The target is TsaE, a tRNA threonylcarbamoyladenosine biosynthesis protein from a Chlamydiota bacterium: MIMKSYELNSVEETLSFGQDLAKQLPEGSILCFEGDLASGKTTMIKGIVSGMMDYPQDQVNSPTFVYLNIYEGDRIVYHFDLYRLEDPDEFLAMGFDELLDEGGVTCCIEWPERMAPYLPKPYIKVKLEHLGENRRLVTVLECGHEKI

The starting binder is a nanobody: QVQLVESGGGSVQAGGSLRLSCAASGRYRRILLAAWFRQAPGKERENVAVINLLGGNTYYAESVKGRFTISRDNAKNTVYLQMNSLKPEDTAVYYCAASNSVFQDPDGSGVFAYWGQGTQVTVSS

The site spans a target strand from Tyr67 to Glu72, the preceding loop with Phe65 and Val66, and a largely helical patch from Ala93 to Glu102. The binder's CDR3 pairs backbone to backbone with that loop and strand, CDR2 lies against target Met94 through Leu99, and CDR1 reaches target Ile70, Glu72 and Glu102. Numbering is sequential along each chain, not by an antibody scheme.

All structures and binding outcomes here are computed, not measured. Each candidate is compared with the parent sequence, the best design so far.

Which way does predicted binding move with Asn57Trp/Val102Met/Phe103Met/Gln104Leu? Sharply downward, with no reliable pose. In the parent, CDR3's Val102 packs against target Leu68 and Phe96, and Gln104 against target Phe65, Val66, Tyr67 and Arg84. Longer methionine may fit the first spot poorly, but the mutations cannot be judged separately.

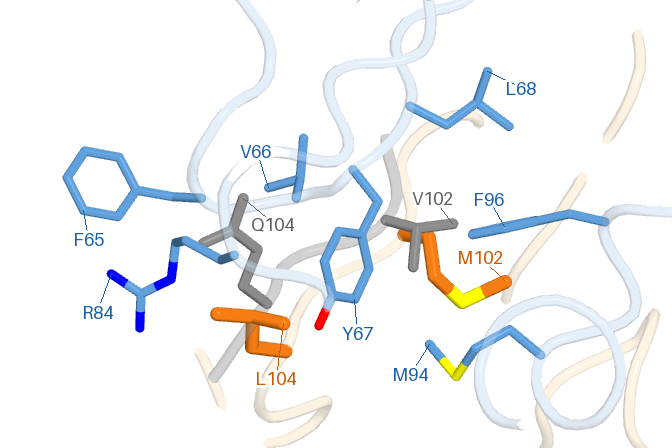
Gln104Leu and Val102Met near target Phe65, Tyr67, Leu68 and Phe96, with old side chains gray, new ones orange and target residues blue. These views use one predicted model apiece and draw its polar contacts as dashes; the text counts only contacts that most of the models share.

Is Arg30Lys/Gln104Ile predicted to be the better binder? No, it is predicted far worse and finds no dependable placement. CDR1's Arg30 forms a salt bridge with target Glu102, and lysine keeps the charge. Isoleucine gives up the amide that lets Gln104 hydrogen-bond to the backbone of target Val66, though that need not be the cause.

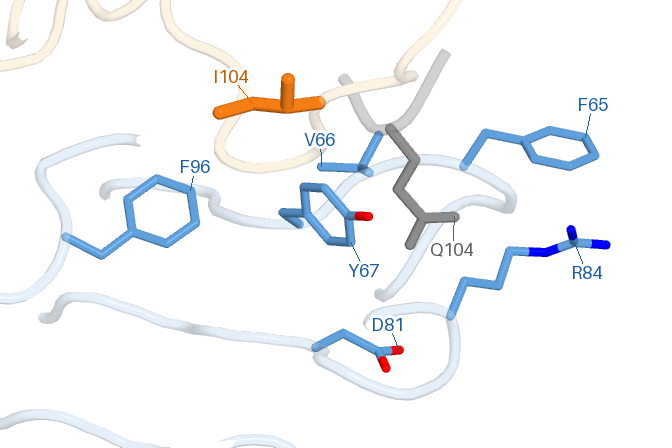
Gln104Ile, overlaid on the parent's pose, near target Phe65, Val66, Tyr67 and Arg84.

Is Ser101Ala/Gln104Ile expected to bind more tightly than the parent sequence? No, far more weakly, again without a trustworthy pose. Alanine removes the hydroxyl of CDR3's Ser101, which hydrogen-bonds to target Asn69. Gln104Ile is common to this candidate and the previous one, but has not been tested alone.

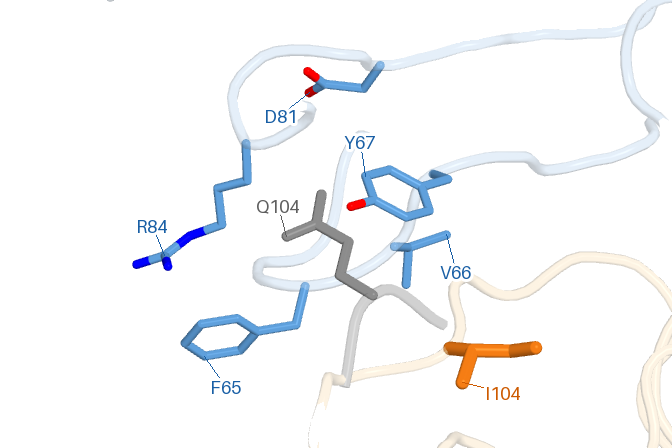
Gln104Ile, superimposed on the parent's pose, beside target Phe65, Tyr67 and Arg84.

Is Asn52Ile/Asn100Leu likely to hurt the predicted interaction? Yes, badly, leaving the pose uncertain. CDR2's Asn52 hydrogen-bonds to the backbone of target Met94, which an isoleucine side chain cannot do. CDR3's Asn100 only grazes the target strand, so the lost bond is the more obvious suspect.

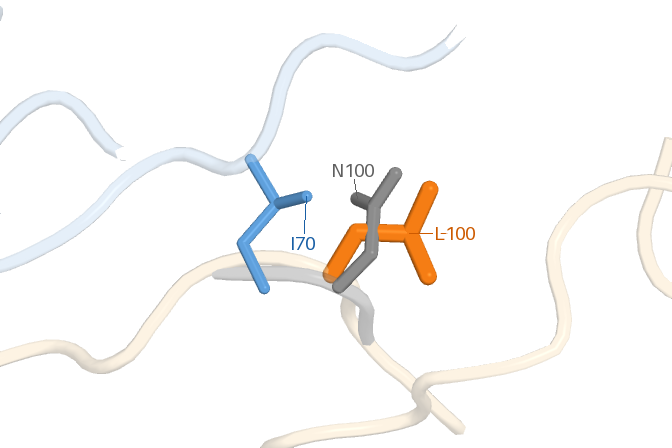
Asn100Leu beside target Ile70.

Where does modelled binding go with Leu32His/Val102Pro/Gln104Tyr/Asp105Gln? Steeply down, with no settled pose. Proline lacks a backbone NH, so it probably disrupts Val102's pairing with target Tyr67 and Leu68. Histidine also puts a polar ring where CDR1's Leu32 meets hydrophobic target Leu68 and Ile70.

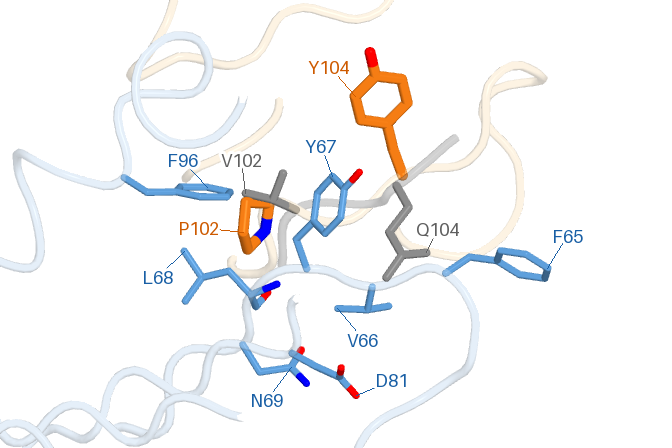
Val102Pro and Gln104Tyr, placed on the parent's pose, near target Phe65, Tyr67, Leu68 and Phe96.

Does Arg29Lys/Leu32Tyr/Asn52Asp/Gln104Arg make a better predicted binder? No, a much worse one that cannot be placed reliably. Arg104 would bring positive charge near target Arg84, and Asp52 cannot donate a side-chain hydrogen bond to the backbone of target Met94. Either could contribute, as could tyrosine's bulk at position 32.

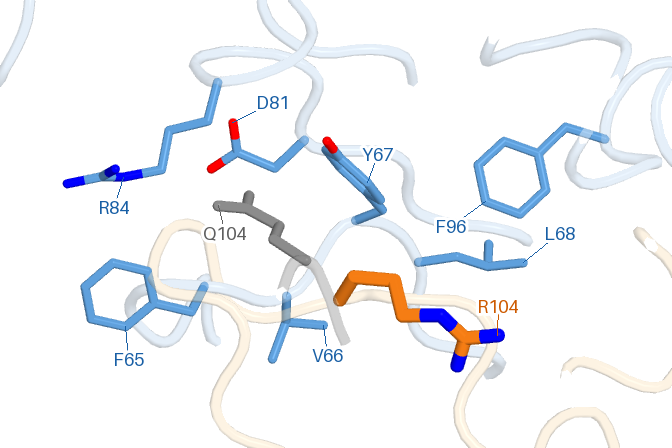
Gln104Arg, laid over the parent's pose, near target Phe65, Tyr67, Asp81 and Arg84.

Should Gly55Ser/Asn100Gln bind more tightly in the model? Yes, and it becomes the parent sequence. Where Asn100 only brushed the strand, Gln100 pairs with the backbone of target Ile70 and hydrogen-bonds to target Glu72, plausibly helped by its longer reach. In CDR2, Ser55 packs against target Met94, replacing glycine's backbone bond to it. The binder's Arg29 also gains contacts with target Glu72, Ile76 and Glu102, while Gln104 stops packing on target Val66.

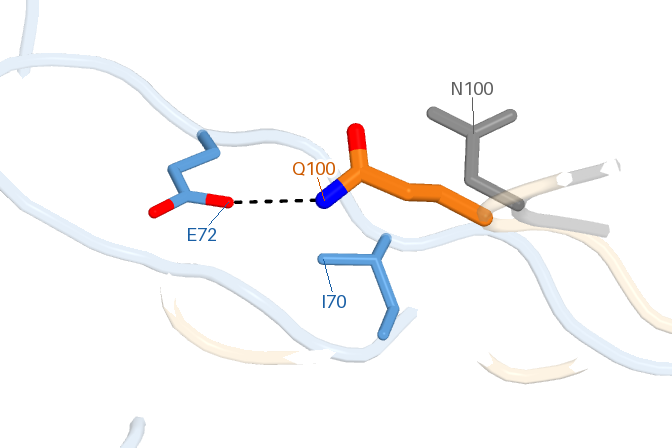
Asn100Gln with target Ile70 and Glu72.

Would Tyr28Leu/Arg30Leu/Leu54Met/Phe103Asn be expected to harm the interaction? Yes, severely, and no credible pose emerges. Leucine cannot replace the salt bridges that Arg30 now makes with target Glu98 and Glu102. Methionine also reshapes CDR2's Leu54, which rests on target Gly95 and Leu99, so the lost charge is only one possible cause.

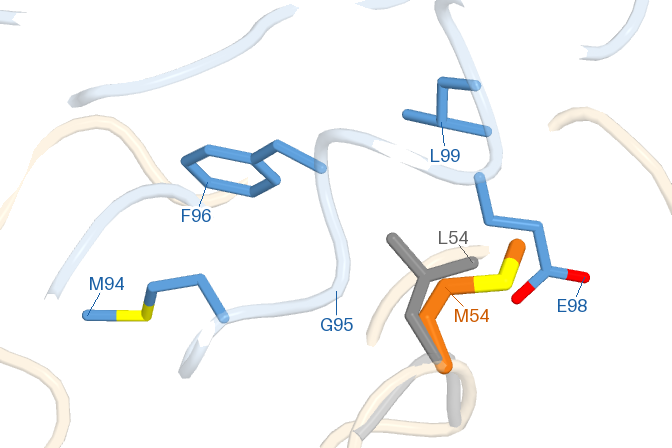
Leu54Met, overlaid on the parent's pose, near target Gly95, Phe96 and Leu99.

In which direction does Asn52Ser/Ser101Asp move predicted binding? Far downward, with the placement unresolved. Serine may be too short to keep Asn52's bond to the backbone of target Met94. Aspartate puts a charge where Ser101 bonds to target Asn69, close to hydrophobic target Val66 and Leu68, which could be costly.

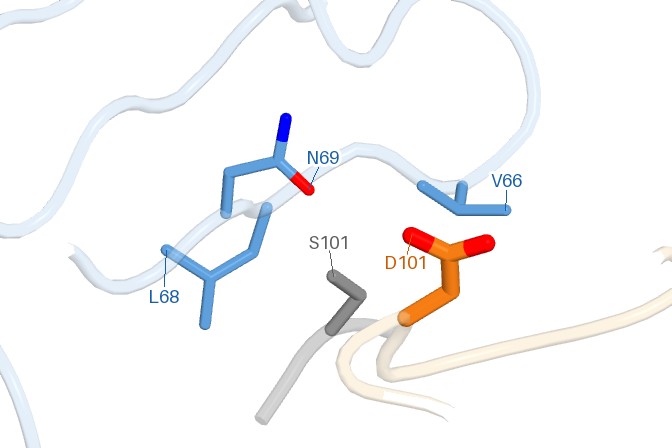
Ser101Asp near target Val66, Leu68 and Asn69.

Is Tyr28Lys/Asp105Glu the better binder by prediction? Yes, and both mutations are carried forward. The direct contacts do not explain why: CDR1's Lys28 only skims target Glu72, as tyrosine did, and CDR3's position 105 makes no lasting contact before or after. Nearby, the binder's Arg30 gains a backbone hydrogen bond to target Glu72. Arg29 trades its own for packing there and lets go of target Ile76 and Glu102.

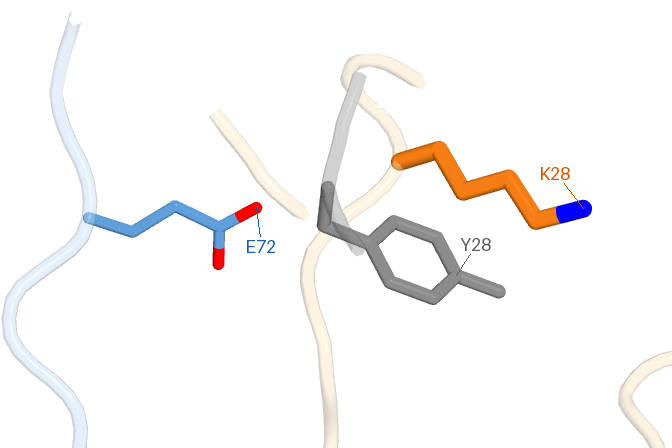
Tyr28Lys beside target Glu72.

Is Arg30Asn/Asn52Asp/Ser101Pro/Gln104Arg predicted to hold the target more tightly? No, much more weakly, with no convincing pose. Asn30 has no charge to pair with target Glu102, and Pro101 may distort the segment lying along the target strand. Asn52Asp and Gln104Arg bring back the concerns about hydrogen bonding and charge.

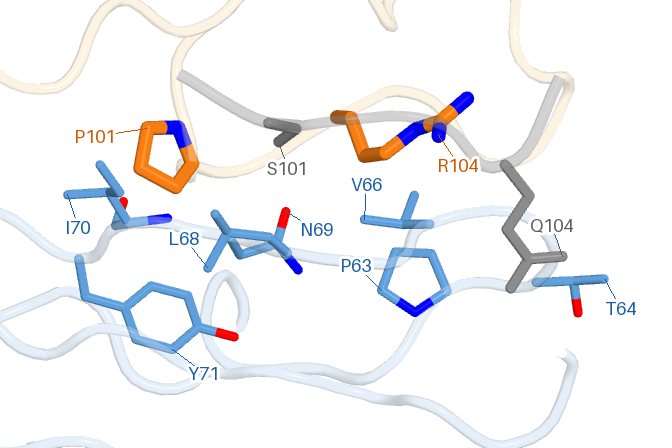
Gln104Arg and Ser101Pro, set on the parent's pose, near target Thr64, Val66, Leu68 and Asn69.

Is Arg30Lys/Leu32Ala/Phe103Pro/Gln104Ile likely to damage modelled binding? No, it is predicted to help, and this becomes the parent sequence. Lys30 keeps the salt bridge to target Glu102 and packs against target Ile70, Ile76 and Tyr78, though arginine's hydrogen bond to Tyr78 goes. Ile104 retains the backbone bond to target Phe65 and the packing on Phe65, Tyr67 and Arg84. Ala32 and Pro103 touch the target less than their predecessors.

Arg30Lys/Gln104Ile fared very poorly on the starting sequence, so context matters. Perhaps proline steadies CDR3 or alanine makes room, but no candidate isolates either effect.

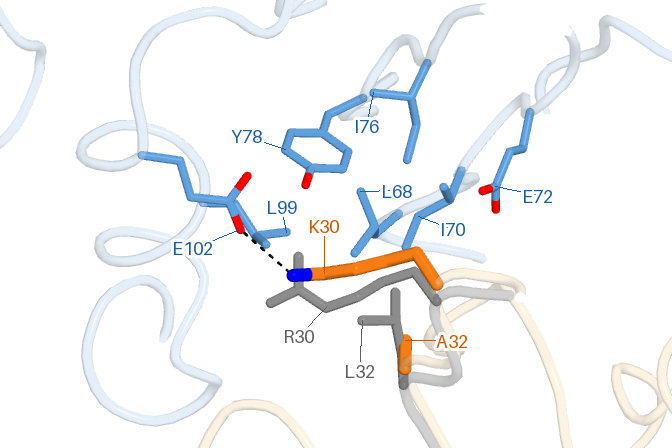
Arg30Lys and Leu32Ala near target Leu68, Ile70, Ile76, Tyr78 and Glu102.

What direction does computed binding take with Lys30Arg/Ala32Gly/Ser55Arg/Val111Leu? Strongly downward, with no firm pose. Arginine served at position 30 in earlier parents, and Ala32 and CDR3's Val111 have only marginal contacts. Arg55 may crowd target Met94, or Gly32 may loosen the binder's own structure.

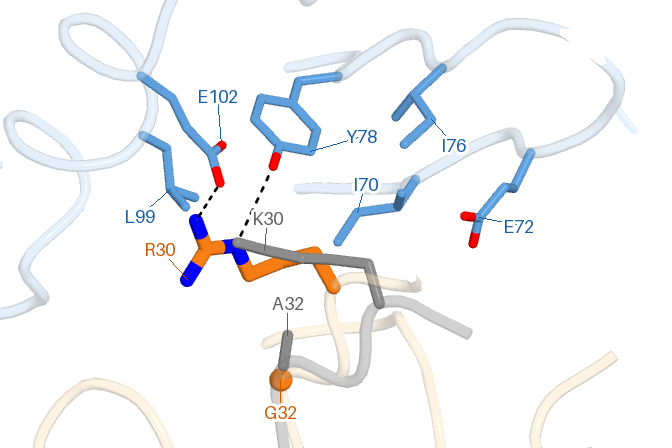
Lys30Arg and Ala32Gly near target Ile70, Glu72, Tyr78 and Glu102.

Does Ser55Asn/Val102Leu come out as the better predicted binder? No, it is predicted worse, though it keeps a pose. Leu102 preserves the backbone pairing and the contact with target Phe96, but packs on target Met94 instead of Leu68. Asn55 gains a bond to the backbone of target Ala93, while the binder's Asn57 loses its own. Asn52's bond to target Met94 and Leu54's packing on target Gly95 also disappear, suggesting that added bulk displaces CDR2.

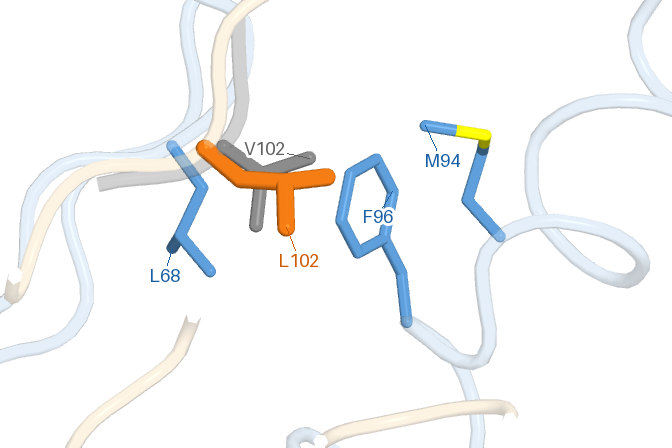
Val102Leu among target Leu68, Met94 and Phe96.

Is tighter binding expected from Arg29Lys/Ser101Ala? No, predicted binding is essentially unchanged, and the parent sequence stays. Lys29 packs on target Glu72 and bonds to its backbone just as arginine does. Ala101 replaces serine's hydrogen bond to target Asn69 with packing, so that bond appears dispensable in this background.

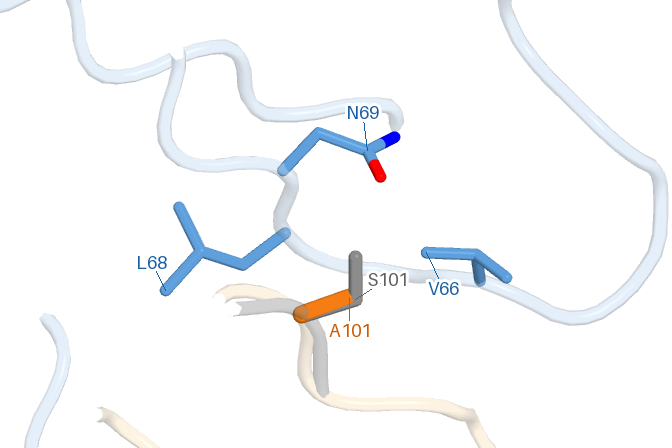
Ser101Ala beside target Val66, Leu68 and Asn69.

Is Ser55Leu/Ile104Asp likely to weaken the predicted interaction? Yes, greatly, and the pose becomes unreliable. Aspartate might seem a partner for target Arg84, but it replaces Ile104's hydrophobic packing on target Phe65 and Tyr67 with a charge. Leu55 may also be too large beside target Met94.

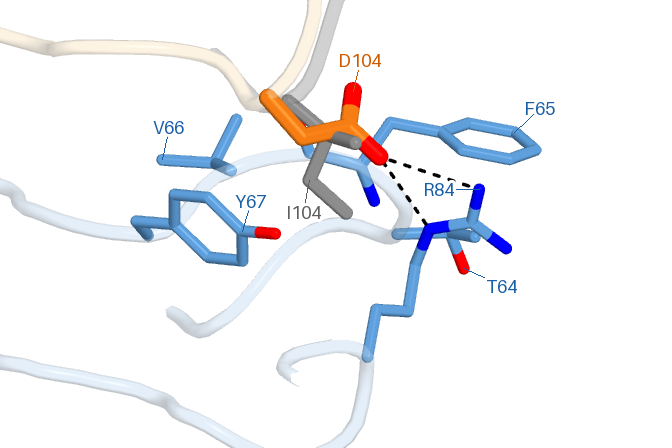
Ile104Asp near target Phe65, Tyr67 and Arg84.

The best design overall carries Tyr28Lys/Arg30Lys/Leu32Ala/Gly55Ser/Asn100Gln/Phe103Pro/Gln104Ile/Asp105Glu. It is predicted to bind far better than the start, with a confidently modelled interface: QVQLVESGGGSVQAGGSLRLSCAASGRKRKIALAAWFRQAPGKERENVAVINLLSGNTYYAESVKGRFTISRDNAKNTVYLQMNSLKPEDTAVYYCAASQSVPIEPDGSGVFAYWGQGTQVTVSS

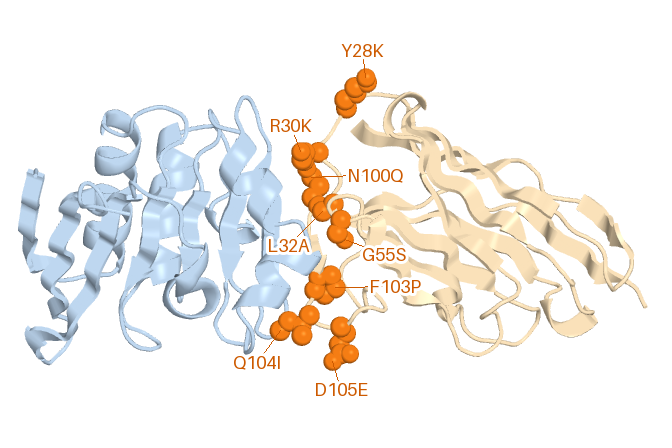
The final complex, with the target pale blue, the binder pale orange and the side chains changed from the start as orange spheres.

For this target, the predictions favor a CDR3 that pairs with the target backbone from Phe65 to Ile70. That means glutamine at binder position 100 to reach target Glu72, a small neutral residue at 101, and valine at 102 against target Leu68 and Phe96. Position 104 takes glutamine or, in the right context, isoleucine against target Phe65 and Tyr67. In CDR1 they favor a positive charge at 30 for target Glu102, with arginine or lysine at 29. In CDR2 they favor Asn52 bonding to the backbone of target Met94, Leu54 on the hydrophobic patch, and a small residue at 55.

They disfavor proline at 101 or 102, charge at 101 or 104, bulk at 55 or 102, and losing Asn52 or the charge at 30. Because every candidate combines mutations, each of these preferences is an inference.